The target is a Tll0287-like domain-containing protein from Arcobacter.

Target sequence: MLVKNIKNAVLICSILVTSYAFANNTLSEQEAKKEAINAIKQVGGTLKKHLGSEIKSGGVVQAATFCSEEASNLMKNSAANLPQGISIKRVTDKPRNPNNQATEAQIKVLNEIRADMKKGIKPKMVVKKIAENHYQVYKPLYIGKKCLACHGSIENRDKKAYSIIKAKYPNDKAIDYKLDDLRGAFFVDIKK

The starting design is a helical minibinder of 63 residues: SNPLWDWLEERLDEAEKTATTPEEREAAGKEIALQFLDRYDPESDWQDAPDGVRRVAQWVQNQ

Here is the predicted structure of the unmutated complex.
């Protein structure tokens, strides 16, 4: 009786310790969402800092020549500082910057979001579990009223704002959007 | 509504009342754009940061 109780207590402790160790090593959907948010914030913070420096050094009009499609180089630099196994980019089926072109698999997820939008659902985040400890997180980017100055039809675009974009991206496909359209998504690949 | 964009438009409307020269508009625009970036949430759409700066630049140049 006493020996069995000691063995049972040791077994319970061993199971709990093992379960705790496995839980700490297993990437949950909730942790994948948190890691995706952190990756987005790190790149957004780099962009914020860069724009602030340009305003201070060259003024606001010069700083306005910088656009989010030029963020690909900043994304590469910020991605170098992300935890190992995490990558991030903006993806779209209508790229302004061709480096943001979504793959076929990513386009399928964008279309799933559009289908949800037709049902009145605007997802804040879509998580795809690819395998144990491998997630892909999409954070949708929706067109607001201010975005139509740069992404709308030629009638809705602000001529000064768009001329800066067109000079940088002469083959720009990020036009003719309407209010509440899906522009694209942040795509975060998380492998642990 | 989006509180950050509402804040930006209110700041530009107030600056319009007092910034009458190109130099005054550039100085006010610089201050407003930096304050906008301080309020910008880096978790949100990255496009919002350059879009806000661009909106201020448009205001500076509409003199």
């Amino acid at each position: 009786m006493l020996v069995k109780n000691i063995k049972n207590a040791v077994l319970i402790c061993s199971i709990l310790v093992t379960s705790y160790a496995f839980a700490n090593n297993t990437l949950s959907e909730q942790e994948a969402k948190k890691e995706a948010i952190n990756a987005i914030k790190q790149v957004g913070g780099t962009l914020k800092k860069h724009l602030g420096s340009e305003i201070k050094s060259g003024g606001v009009v010069q700083a306005a020549t910088f656009c989010s499609e030029e963020a690909s180089n900043l994304m590469k630099n910020s991605a170098a500082n992300l935890p190992q196994g995490i990558s991030i980019k903006r993806v779209t089926d209508k790229p302004r910057n061709p480096n943001n072109q979504a793959t076929e698999a990513q386009i399928k997820v964008l279309n799933e979001i559009r289908a949800d939008m037709k049902k009145g659902i605007k997802p804040k985040m879509v998580v795809k579990k690819i395998a144990e400890n491998h997630y892909q997180v999409y954070k949708p980017l929706y067109i607001g009223k201010k975005c139509l100055a740069c992404h709308g039809s030629i009638e809705n675009r602000d001529k000064k704002a768009y001329s800066i974009i067109k000079a940088k991206y002469p083959n720009d496909k990020a036009i003719d959007y309407k209010l509440d359209d899906l522009r694209g998504a942040f795509f975060v690949d998380i492998k642990k | 509504s989006n509180p950050l964009w509402d804040w930006l438009e209110e700041r530009l409307d107030e600056a319009e009342k007092t910034a009458t020269t190109p130099e005054e508009r550039e100085a006010a625009g610089k201050e407003i754009a930096l304050q906008f970036l301080d309020r910008y949430d880096p978790e949100s759409d990255w496009q919002d940061a350059p879009d806000g700066v661009r909106r201020v630049a448009q205001w500076v140049q509409n003199q």

The site is mostly helical. It combines nonpolar target residues, including Ile40, Leu47, Leu51 and Phe186, with positively charged ones such as Lys41, Lys48, Arg90 and Lys146. All structures and binding effects described here are computed predictions, not experimental measurements.

## Trial 1: N2D

Problem: Binder Asn2, in a loop at the start of the chain, has no stable target contact. What does N2D do?

Solution: It is expected to help, and is carried into the running best. Asp2 forms a salt bridge with target Lys146, so the gain likely comes from pairing opposite charges.

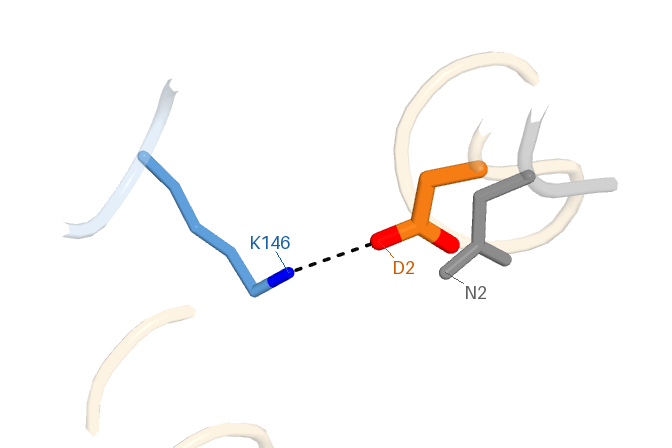
N2D beside target Lys146, with the old side chain gray, the new one orange and target residues blue. Each close-up shows one of several predicted models, with close polar atoms joined by dashes; a bond that most other predictions lack is treated as absent in the text.

## Trial 2: W46P

Problem: Trp46, in the binder's third helix, hydrogen-bonds to the backbone of target Ile40 and nestles among Val43, Gly44, Met75, Ile88, Arg90 and Phe186. How does W46P fare?

Solution: It scores below the running best. Proline touches only target Ile40 and Phe186. It probably leaves this largely nonpolar pocket underfilled, and it cannot donate the hydrogen bond.

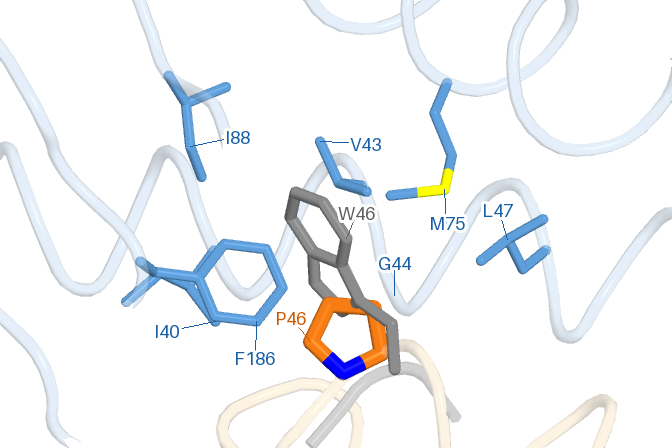
W46P among target Ile40, Val43, Met75, Ile88 and Phe186.

## Trial 3: W46Y

Problem: W46Y puts a different aromatic side chain in the pocket occupied by binder Trp46. How does it compare?

Solution: The substitution is predicted to be harmful, so Trp46 stays. Tyrosine still meets target Val43, Met75, Arg90 and Phe186, but loses Gly44, Ile88 and the hydrogen bond to Ile40. The pocket appears to prefer tryptophan's larger ring system and well-placed NH group.

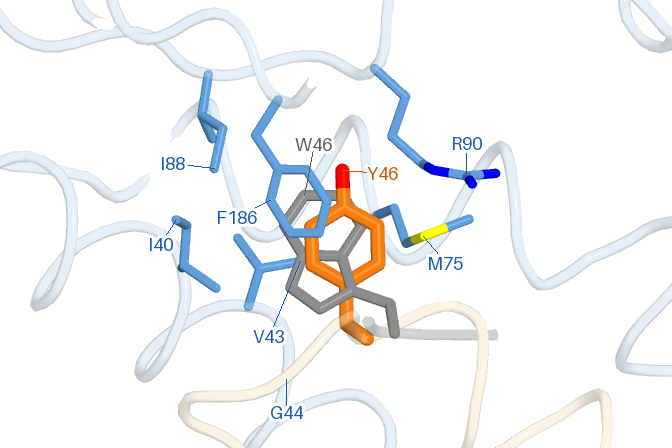
W46Y among target Ile40, Met75, Ile88, Arg90 and Phe186.

## Trial 4: P42E

Problem: Binder Pro42, in the loop before the third helix, rests against target Lys41 and Gly44. What follows from P42E?

Solution: It scores about level with the running best and is not kept. Glu42 retains those contacts, reaches target Gly45 and forms a salt bridge with target Lys48. Binder Tyr40 loses its backbone hydrogen bond to that lysine, which may cancel the gain.

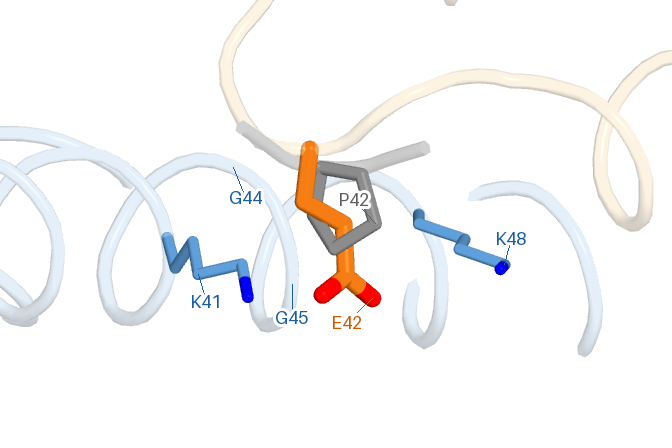
P42E with target Lys41, Gly44, Gly45 and Lys48.

## Trial 5: W5Y

Problem: Trp5, in the binder's first helix, lies against target Lys146. What is the effect of W5Y?

Solution: It is predicted to be harmless but no improvement, so Trp5 stays. Tyr5 has no lasting target contact, and the binder shifts. Its Pro42 and Asp45 gain backbone hydrogen bonds to target Lys139, while its Trp46 loses touch with target Met75 and Arg90. These changes may balance out.

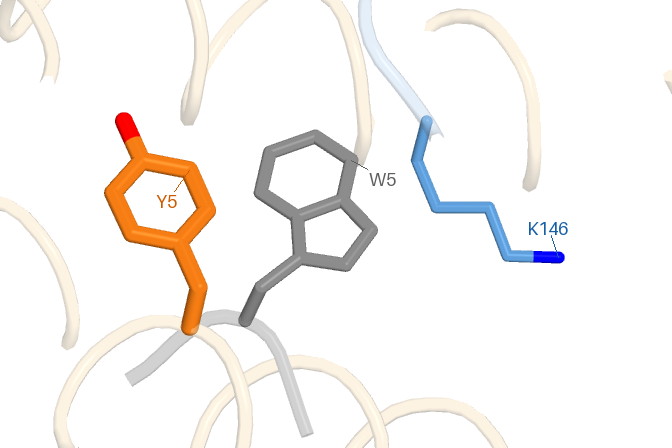
W5Y beside target Lys146.

## Trial 6: L37A

Problem: Leu37, in the binder's second helix, touches target Leu51 and makes a backbone hydrogen bond to target Lys48. How does L37A score?

Solution: Far below the running best. Alanine still touches Leu51, but the hydrogen bond disappears, and binder Pro42, Pro50 and Val53 lose contact with target Lys41, Leu51 and Ile55, respectively. Leucine's bulk probably helps seat the binder along this target helix.

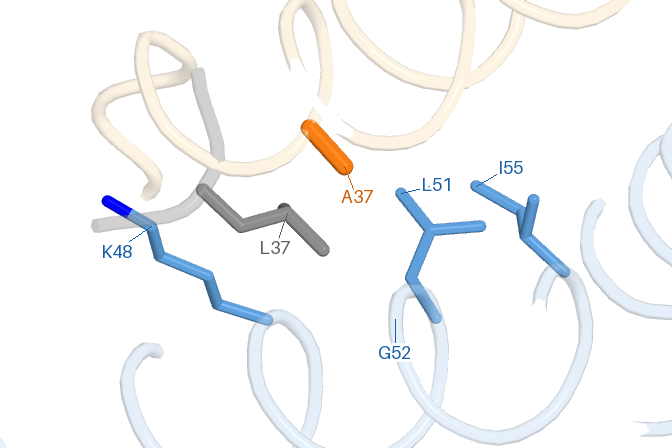
L37A with target Lys48, Leu51, Gly52 and Ile55.

## Trial 7: R54H

Problem: Arg54, in the binder's third helix, leans on target Ala64. What does R54H change?

Solution: It is expected neither to help nor to hurt, and is set aside. Histidine only grazes Ala64, suggesting that this contact contributes little.

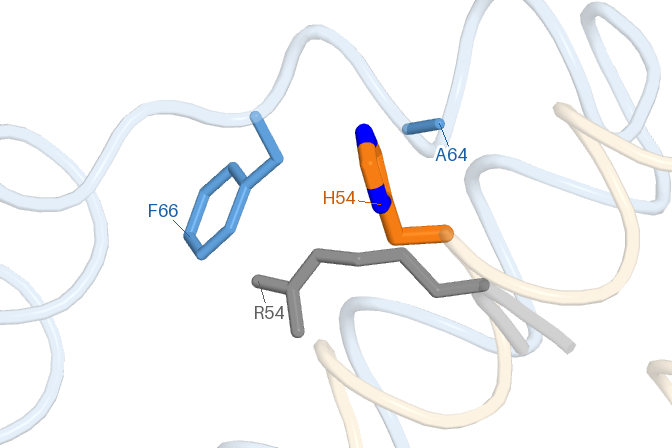
R54H near target Ala64 and Phe66.

## Trial 8: D45Y

Problem: The binder's loop residue Asp45 sits against target Leu141. How does D45Y fare?

Solution: It is expected to hurt. Tyr45 finds no consistent partner, and binder Asp48 loses its salt bridge with target Lys146. A bulky, neutral ring may suit this positively charged neighborhood less well than a small acid.

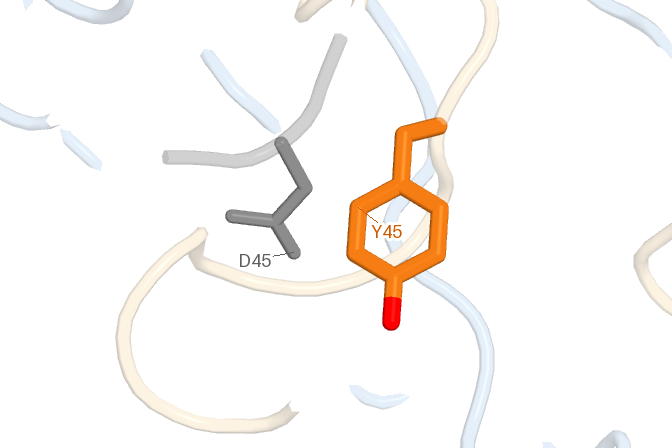
D45Y, with the old binder laid onto the new pose and no target residue close enough to draw.

## Trial 9: A49M

Problem: Ala49, in the binder's third helix, lightly brushes target Leu47 and Leu51. What happens with A49M?

Solution: It scores above the running best and is carried forward alongside N2D. Met49 lies against target Gly44, Leu47 and Lys48. Its long, flexible, nonpolar side chain likely fills space that alanine leaves open, outweighing the loss of contacts between binder Tyr40 and target Lys48, and between binder Pro42 and target Gly44.

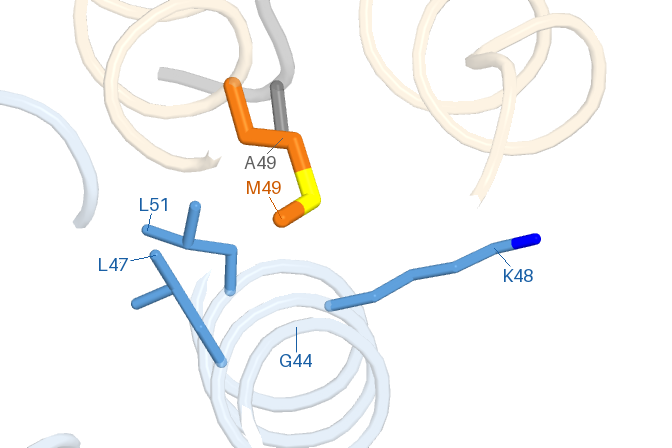
A49M with target Gly44, Leu47, Lys48 and Leu51.

## Trial 10: M49E

Problem: Binder Met49 now touches target Gly44, Leu47 and Lys48. What does M49E do there?

Solution: It is predicted to be very harmful, so Met49 stays. Glu49 holds no stable contact, even with Lys48, and binder Trp46 loses its hydrogen bond to target Ile40 and its contact with Ile88. Burying a charge beside Leu47 is probably too costly.

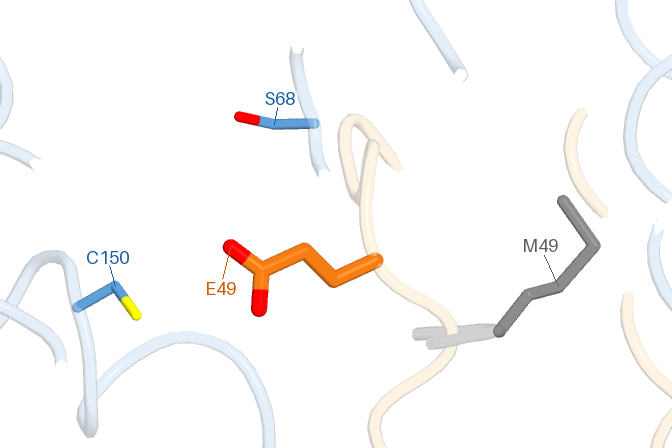
M49E, with the old binder laid onto the new pose and target Ser68 and Cys150 drawn.

## Trial 11: D48E

Problem: Asp48, in the binder's third helix, forms a salt bridge with target Lys146. How does the longer acid of D48E compare?

Solution: The substitution is predicted to be harmless, but brings no gain and is not kept. Glu48 touches Lys146 without the salt bridge, so that particular bridge may be dispensable.

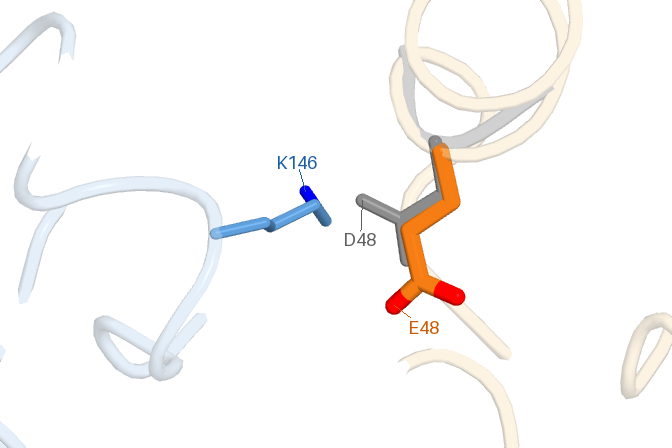
D48E beside target Lys146.

## Trial 12: W5I

Problem: W5I replaces the binder tryptophan lying against target Lys146 with a branched, nonaromatic side chain. What is the outcome?

Solution: It scores below the running best. Ile5 still touches Lys146, whereas the harmless tyrosine does not, so the contacts do not explain the result. An aromatic ring may matter to the binder's own structure here.

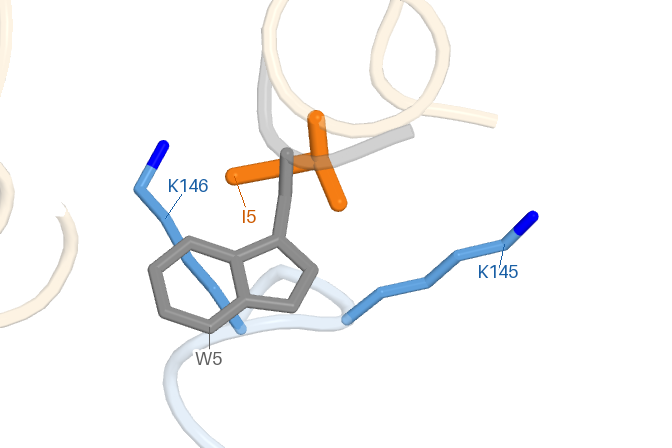
W5I near target Lys145 and Lys146.

## Trial 13: E43T

Problem: The binder's loop residue Glu43 touches target Ile37, forms a salt bridge with Lys41 and makes a backbone hydrogen bond to Lys139. What does E43T do?

Solution: It is expected to hurt. Threonine keeps the packing and the hydrogen bond but loses the salt bridge, and binder Asp6 loses its own with target Lys145. Reduced charge pairing is the likely cause.

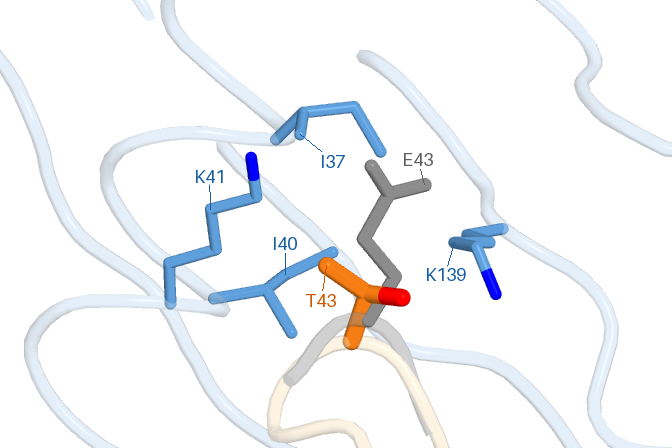
E43T with target Ile37, Ile40, Lys41 and Lys139.

## Trial 14: D2A

Problem: Binder Asp2 pairs with target Lys146. How does D2A fare?

Solution: It is predicted to be harmful. Alanine, like the original asparagine, makes no lasting target contact, supporting the inference that negative charge is what counts here.

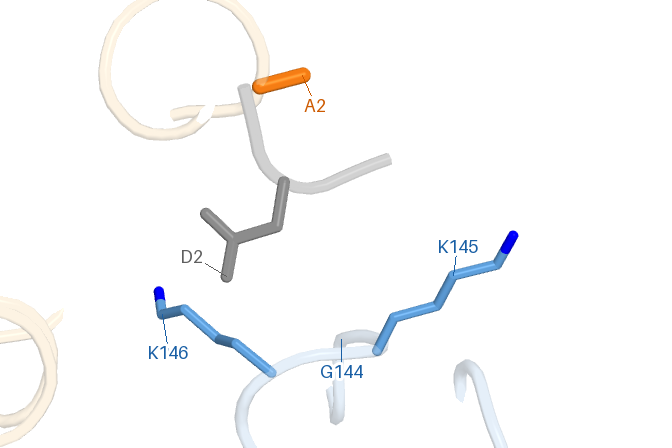
D2A near target Gly144, Lys145 and Lys146.

## Trial 15: D45Q

Problem: In the running best, binder Asp45 touches target Leu141 and also forms a salt bridge with Arg90. What follows from D45Q?

Solution: It scores far below the running best. Gln45 keeps the Leu141 contact and hydrogen-bonds to the backbone of target Tyr142, but the Arg90 bridge is gone, as is the one between binder Asp6 and target Lys145. Together with D45Y, this suggests a preference for a short, acidic side chain.

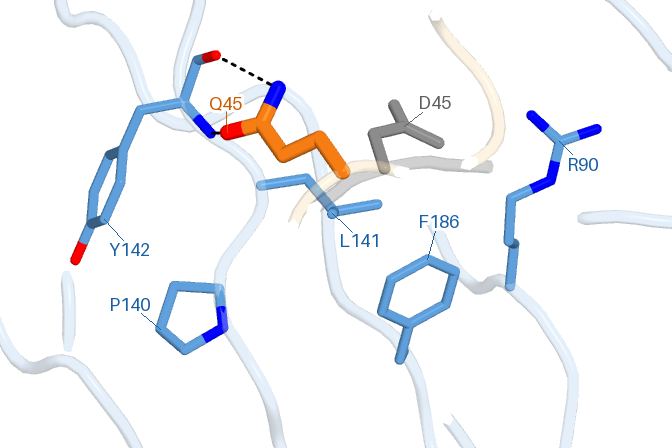
D45Q with target Arg90, Leu141, Tyr142 and Phe186.

## What the target wants

The best design overall is N2D/A49M, which scores far above the start and has a confidently predicted interface.

Final sequence: SDPLWDWLEERLDEAEKTATTPEEREAAGKEIALQFLDRYDPESDWQDMPDGVRRVAQWVQNQ

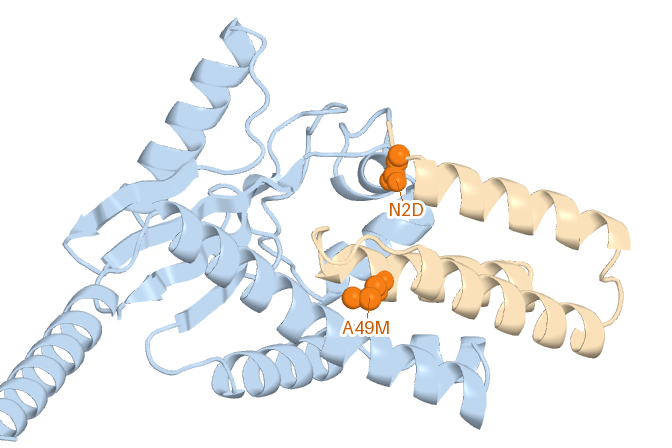
The final complex, with the target pale blue, the binder pale orange and the N2D/A49M side chains as orange spheres.

The predictions favor a binder with substantial nonpolar side chains at the heart of the interface: Trp46 in the pocket around target Ile40 and Phe186, Leu37 against target Leu51, and Met49 against target Leu47. Around these, they favor acids facing positive charges, with binder Asp2, Glu43 and Asp45 meeting target Lys146, Lys41 and Arg90, respectively. Binder position 5 appears to prefer an aromatic ring, while positions 42, 48 and 54 each tolerate the substitution tried.

The predictions argue against shrinking binder Trp46 or Leu37, neutralizing the acids at positions 2, 43 and 45, or placing an acid at position 49, even with a target lysine nearby.